User: The target is the DUF3572 domain-containing protein from unclassified Pararhizobium.

Target sequence: MKHKANFERTNRESAEATAVQALGFLAQDKFVLERFLSVTGIAPDRVRQAAATPGFLAGVLDYIMQNESLLLTFSANHNVDAETIVAAHRCLCGPNSE

Starting nanobody: QVQLVESGGGLVQAGGSLRLSCAASGNFYKILAMGWYRQTPGSQRELVATIIVKGGRFAGNTNYVDSVKGRFTISGDNAKNTVYLQMSSLKPEDTAVYYCNLLLISADDDFIYNYWGQGTQVTVSS

The two are predicted to dock like this:
Amino acid sequence: MKHKANFERTNRESAEATAVQALGFLAQDKFVLERFLSVTGIAPDRVRQAAATPGFLAGVLDYIMQNESLLLTFSANHNVDAETIVAAHRCLCGPNSE
Amino acid sequence: QVQLVESGGGLVQAGGSLRLSCAASGNFYKILAMGWYRQTPGSQRELVATIIVKGGRFAGNTNYVDSVKGRFTISGDNAKNTVYLQMSSLKPEDTAVYYCNLLLISADDDFIYNYWGQGTQVTVSS
Repeated sequence: MKHKANFERTNRESAEATAVQALGFLAQDKFVLERFLSVTGIAPDRVRQAAATPGFLAGVLDYIMQNESLLLTFSANHNVDAETIVAAHRCLCGPNSE
Repeated sequence: QVQLVESGGGLVQAGGSLRLSCAASGNFYKILAMGWYRQTPGSQRELVATIIVKGGRFAGNTNYVDSVKGRFTISGDNAKNTVYLQMSSLKPEDTAVYYCNLLLISADDDFIYNYWGQGTQVTVSS
């Protein structure tokens, strides 16, 4: 339990850190962040509530992964390769048999 | 209103050490992350290190750009809303203006914002 739980927390914590970094990237331009919110159906006055929901961070990474321009820019400016971004997204989407 | 106060930069010989600090103050609902970026003339601002806030504490995972791994350490002081960048084994290529970055949820409108410090010069002489 302890070793397994610690390993899983390390992987998830790393994935969450990547997702928060990506959120910060989107938030560097208010219009970019607002477009993310619009596409995901989050009202601007509900951002605090949405940020507390499960899956919000996974949604941030999903948005970046589906927008090649954002993916390439985030990767270059934050020195995070696409492989790391994809792995973080998979981790945050919860358990799967893979 | 939110304010970031950076300190700790300066001139240092190659191989030396510096410790940068950045204190956040003001009215906000929640800090999500803090970090350090750096910029040289003619270049874009690049990430150096970040630390995420978990459970109201600077206890989350850190990320570093590869060029500083093993040499720089980011840490935080929850009581002071302050993060530090301990820079060791400094190289001339670390010369840059270092900017503190704060990602937060605003208490005023519940929106997510980045805030930036004024920048502090770090110069590493050979």

All structures and outcomes here are model predictions, not experimental results.

The binder's D110, in CDR3, rests against target R48 and forms a salt bridge with it. Is D110T predicted to weaken binding?

Expert: Yes, it is. Threonine still touches R48 and hydrogen-bonds to the backbone of target P44, but that probably cannot make up for the lost charge pairing.

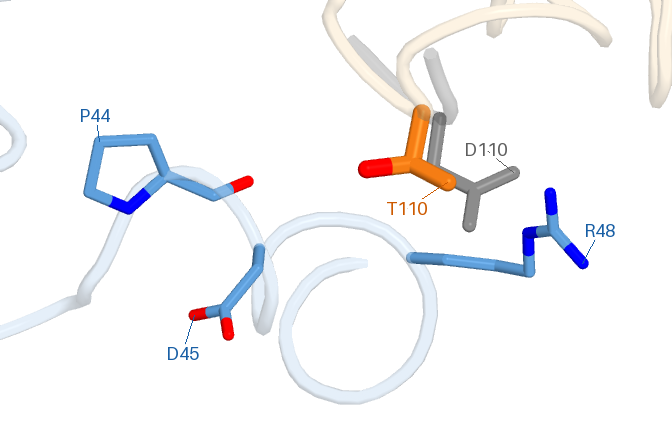
D110T beside target P44, D45 and R48, with the old side chain gray, the new one orange and target residues blue. Here and below, any dashes link polar atoms that lie close in one sampled model; the text goes by what most predictions agree on, which may be fewer bonds.

User: Y29, in CDR1, lies against target R48. Does Y29M leave predicted binding better or worse than the running best?

Expert: Worse. Methionine still reaches R48, and binder F111 picks up target K30. A flexible chain may support arginine's flat guanidinium group less well than a ring does.

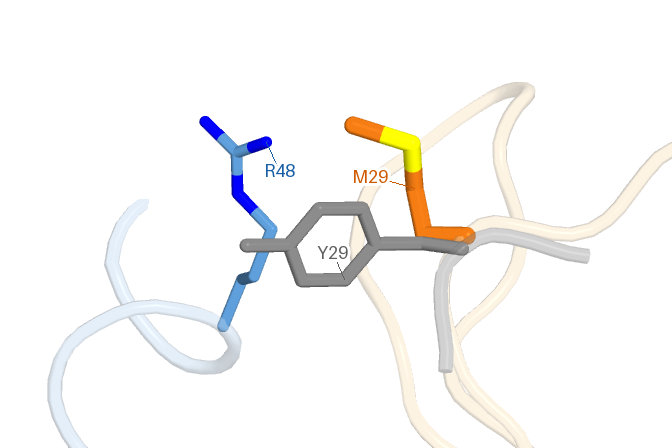
Y29M beside target R48.

User: Is the binder improved by Y29F, at that same R48 contact?

Expert: It appears not; predicted binding is about the same. Phenylalanine keeps the contact, suggesting that the ring matters more than the hydroxyl. Y29 stays.

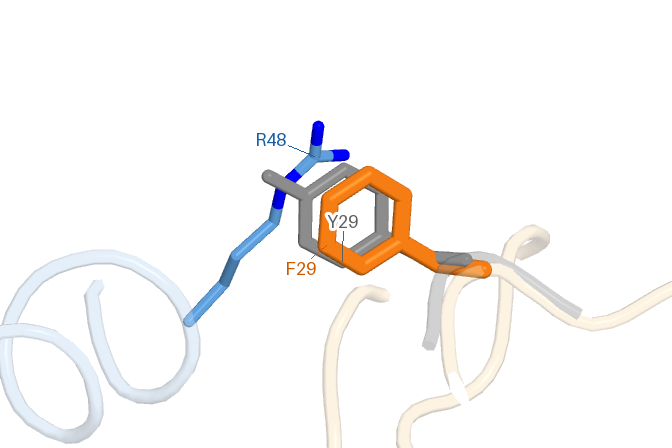
Y29F beside target R48.

User: F111, in CDR3, sits against target L33, L37, P44 and V47. What's the predicted effect of F111W?

Expert: Negative. Tryptophan keeps those neighbours and adds target E34. Its larger ring may fit this hydrophobic patch less comfortably, though the contacts alone don't explain the loss.

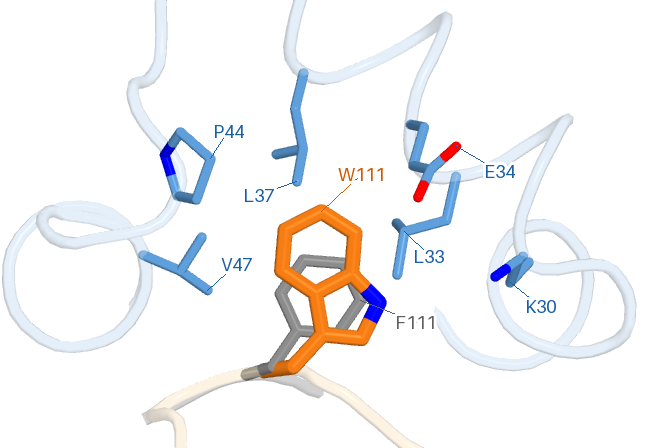
F111W among target L33, E34, L37, P44 and V47.

User: I105, in CDR3, leans on target R48. Is the I105E candidate an improvement over the running best?

Expert: No, it's a predicted step backward. Glutamate only grazes target R48 and A51, forming no salt bridge. Binder F111 and N114 gain contacts with target K30 and Q28 respectively, but losing the nonpolar packing probably costs more.

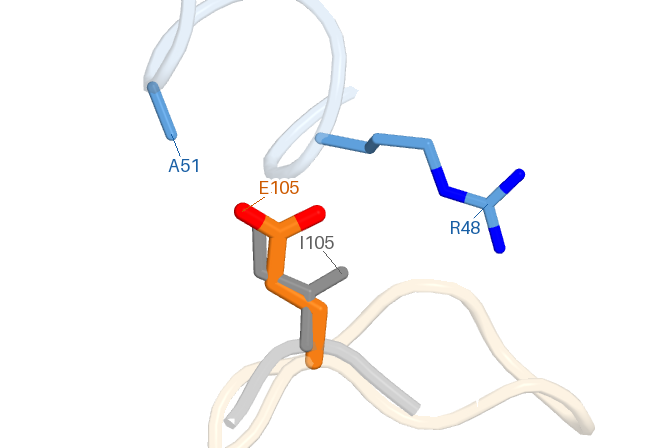
I105E near target R48 and A51.

User: L32, in CDR1, only brushes target V20 and L23. Would L32Y be considered an affinity-maturing replacement?

Expert: Yes, it is predicted to mature affinity, and this candidate becomes the running best. Tyrosine settles against both residues, probably filling space that leucine leaves open over this hydrophobic stretch of helix.

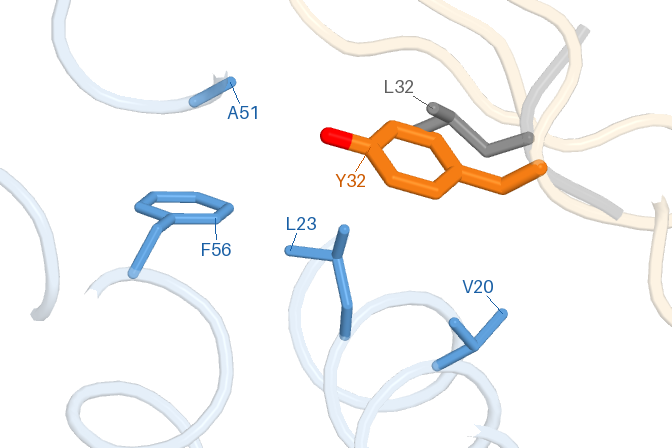
L32Y with target V20, L23, A51 and F56.

User: With Y32 now against target V20 and L23, does Y32H weaken predicted binding?

Expert: Yes, greatly. No reliable bound arrangement emerges, so there are no new contacts to read. Histidine may be too small and polar for this patch.

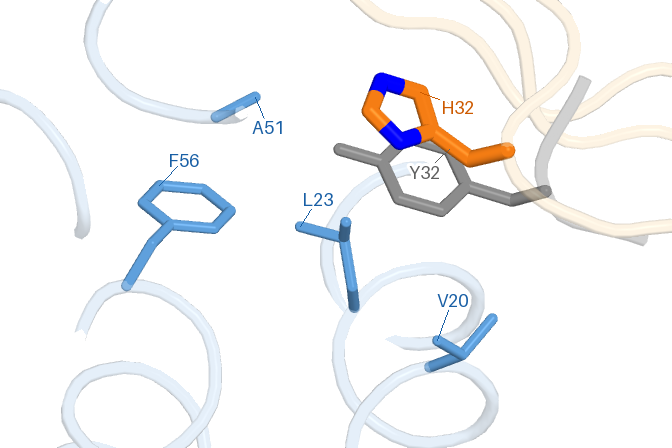
Y32H with target V20, L23, A51 and F56.

User: Y29 touches target R48, while I112, in CDR3, sits among target L23, L33 and V47. Is Y29G/I112D better or worse than the running best?

Expert: Far worse in the prediction, with no dependable placement on the target. Glycine removes the ring and aspartate brings charge into hydrophobic surroundings; either or both could be responsible.

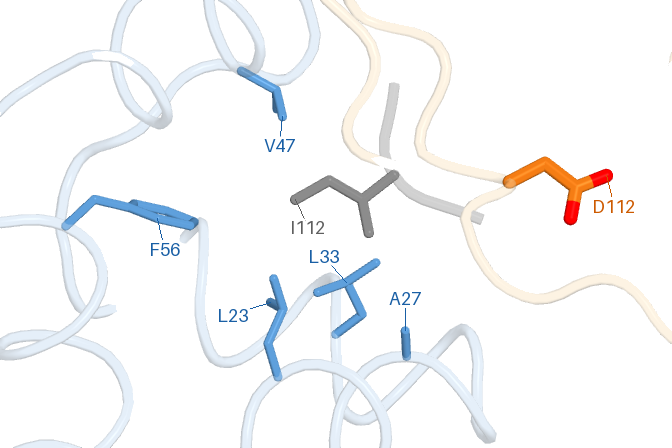
I112D laid onto the earlier design's pose, among target L23, A27, L33, V47 and F56.

User: F111 still covers target L33, L37, P44 and V47. Is the binder improved by F111Y?

Expert: It appears so in the model, and the replacement is carried forward. Tyrosine keeps the same partners, while binder W116 gains contact with target Q28. A single ring seems to fit better than tryptophan's double one, and the hydroxyl may suit the patch's polar edge, though it makes no predicted hydrogen bond to the target.

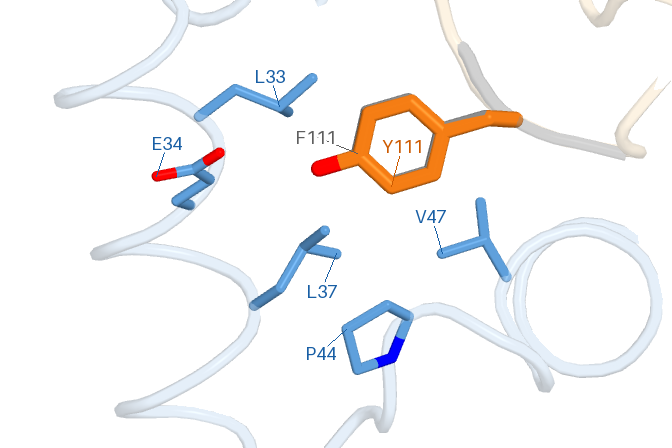
F111Y among target L33, E34, L37, P44 and V47.

User: I52, in CDR2, contacts target A17 and V20. N114, in CDR3, touches target A27 and hydrogen-bonds to the G24 backbone. What's the predicted effect of I52T/N114S?

Expert: Positive, so both join the running best. T52 keeps A17 and V20; S114 gives up the hydrogen bond and rests on target A27 and Q28. Binder K54 switches its salt bridge from target E16 to E13. Smaller side chains may let the loops seat better, but neither replacement can be credited alone.

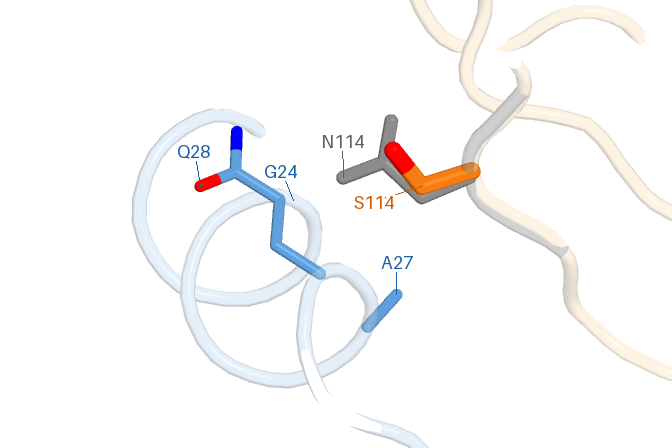
N114S beside target G24, A27 and Q28.

User: D110 now holds target R48 through packing, a salt bridge and a hydrogen bond between backbones; S114 touches target A27 and Q28. Is D110G/S114T an improvement?

Expert: No, it's a large predicted step backward, with no trustworthy complex. Glycine removes the charge and may loosen CDR3, while threonine's extra methyl could crowd the helix. Their effects can't be separated.

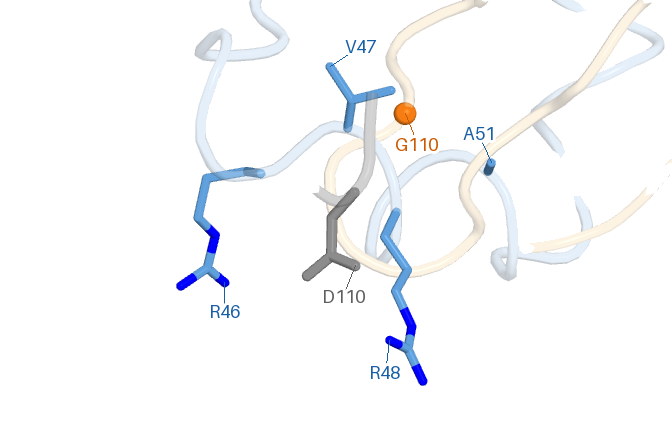
D110G laid onto the earlier design's pose, near target V47, R48 and A51.

User: T52 lies against target A17 and V20, and I105 now just skims target A51. Would T52D/I105A mature affinity?

Expert: No, predicted affinity erodes sharply, and the binding geometry is uncertain. Aspartate may be costly to bury against nonpolar residues, and alanine may deprive CDR3 of support, but neither is tested alone.

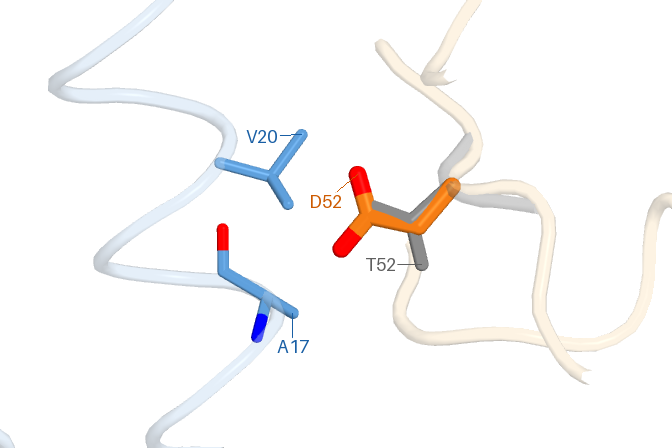
T52D laid onto the earlier design's pose, beside target A17 and V20.

User: Y29 still rests on target R48. Does Y29H weaken binding?

Expert: No, predicted binding looks unaffected, and Y29 stays. Histidine touches R48 and hydrogen-bonds to it, while binder Y37 loses its hydrogen bond to target H78. As with phenylalanine, a flat ring seems sufficient.

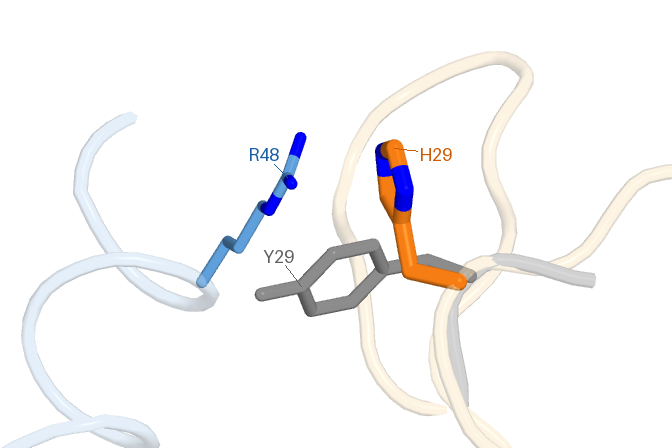
Y29H beside target R48.

User: I112 now nestles among target L23, L33, V47 and F56. Tell me whether I112F leaves predicted binding better or worse.

Expert: Much worse. Phenylalanine keeps those contacts and adds target A51, but binder D110 loses its backbone hydrogen bond with target R48. The bulkier ring probably pushes the loop out of position.

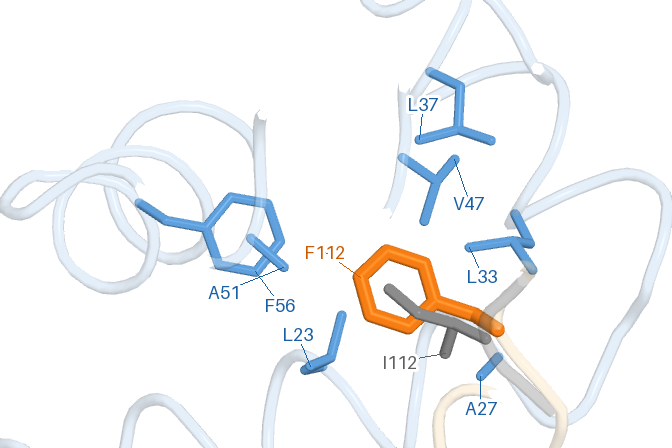
I112F among target L23, L33, V47, A51 and F56.

User: Is the binder improved by D110Y, replacing the aspartate paired with target R48?

Expert: It appears not; predicted binding worsens greatly, and no convincing pose is found. Tyrosine cannot form the salt bridge, and its bulk may also disturb the loop.

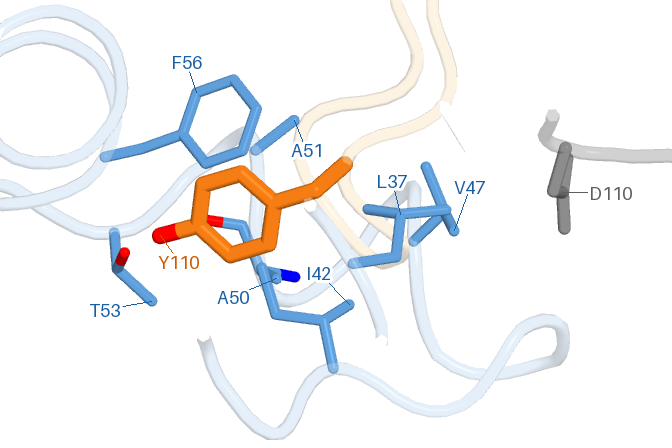
D110Y laid onto the earlier design's pose, near target L37, V47, A51 and F56.

User: With I105 grazing target A51 and D110 paired with target R48, what's the predicted effect of I105W/D110E?

Expert: Strongly negative, with the binder's placement unresolved. Keeping the negative charge isn't enough in this candidate: glutamate's extra length may spoil the geometry, tryptophan may crowd the interface, or both.

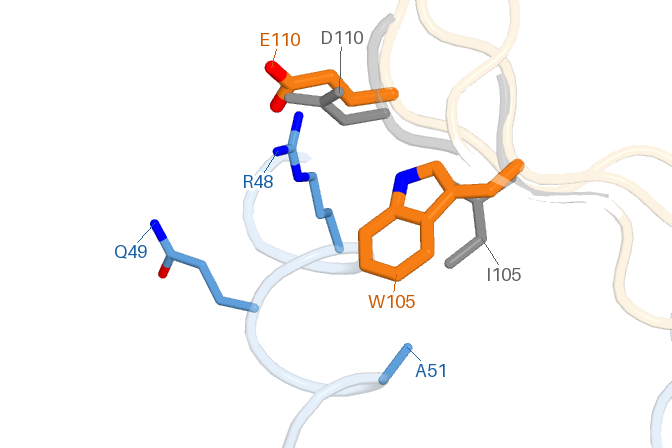
I105W/D110E laid onto the earlier design's pose, near target R48, Q49 and A51.

User: Which design is best overall, and what does this target want from a binder?

Expert: The best carries L32Y/I52T/F111Y/N114S and is predicted to bind far better than the start.

Its sequence: QVQLVESGGGLVQAGGSLRLSCAASGNFYKIYAMGWYRQTPGSQRELVATITVKGGRFAGNTNYVDSVKGRFTISGDNAKNTVYLQMSSLKPEDTAVYYCNLLLISADDDYIYSYWGQGTQVTVSS

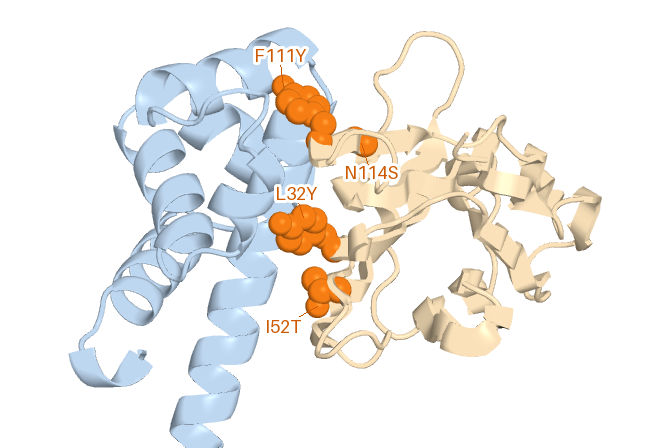
The whole final complex, with the target pale blue, the binder pale orange and the L32Y/I52T/F111Y/N114S side chains as orange spheres.

The predictions favor closely fitted side chains over the target's hydrophobic face. On the binder, that means tyrosine at 32 against target V20 and L23, tyrosine at 111 over L33, L37, P44 and V47, and isoleucine at 112 among L23, L33, V47 and F56. Target R48 is best served by aspartate at binder position 110 and an aromatic ring at 29. The binder's small, polar T52 and S114 are favored as a pair. Its K54, L103 and framework contacts around target H78 and N79 also contribute to the modelled interface, but go untested.

The predictions argue against extra bulk at binder position 112, tryptophan at 111, histidine at 32, methionine at 29 and replacing D110. Glutamate at 105 also fares poorly, as do the paired replacements that put aspartate at 52 or 112. Fit appears to matter more than reaching additional target residues.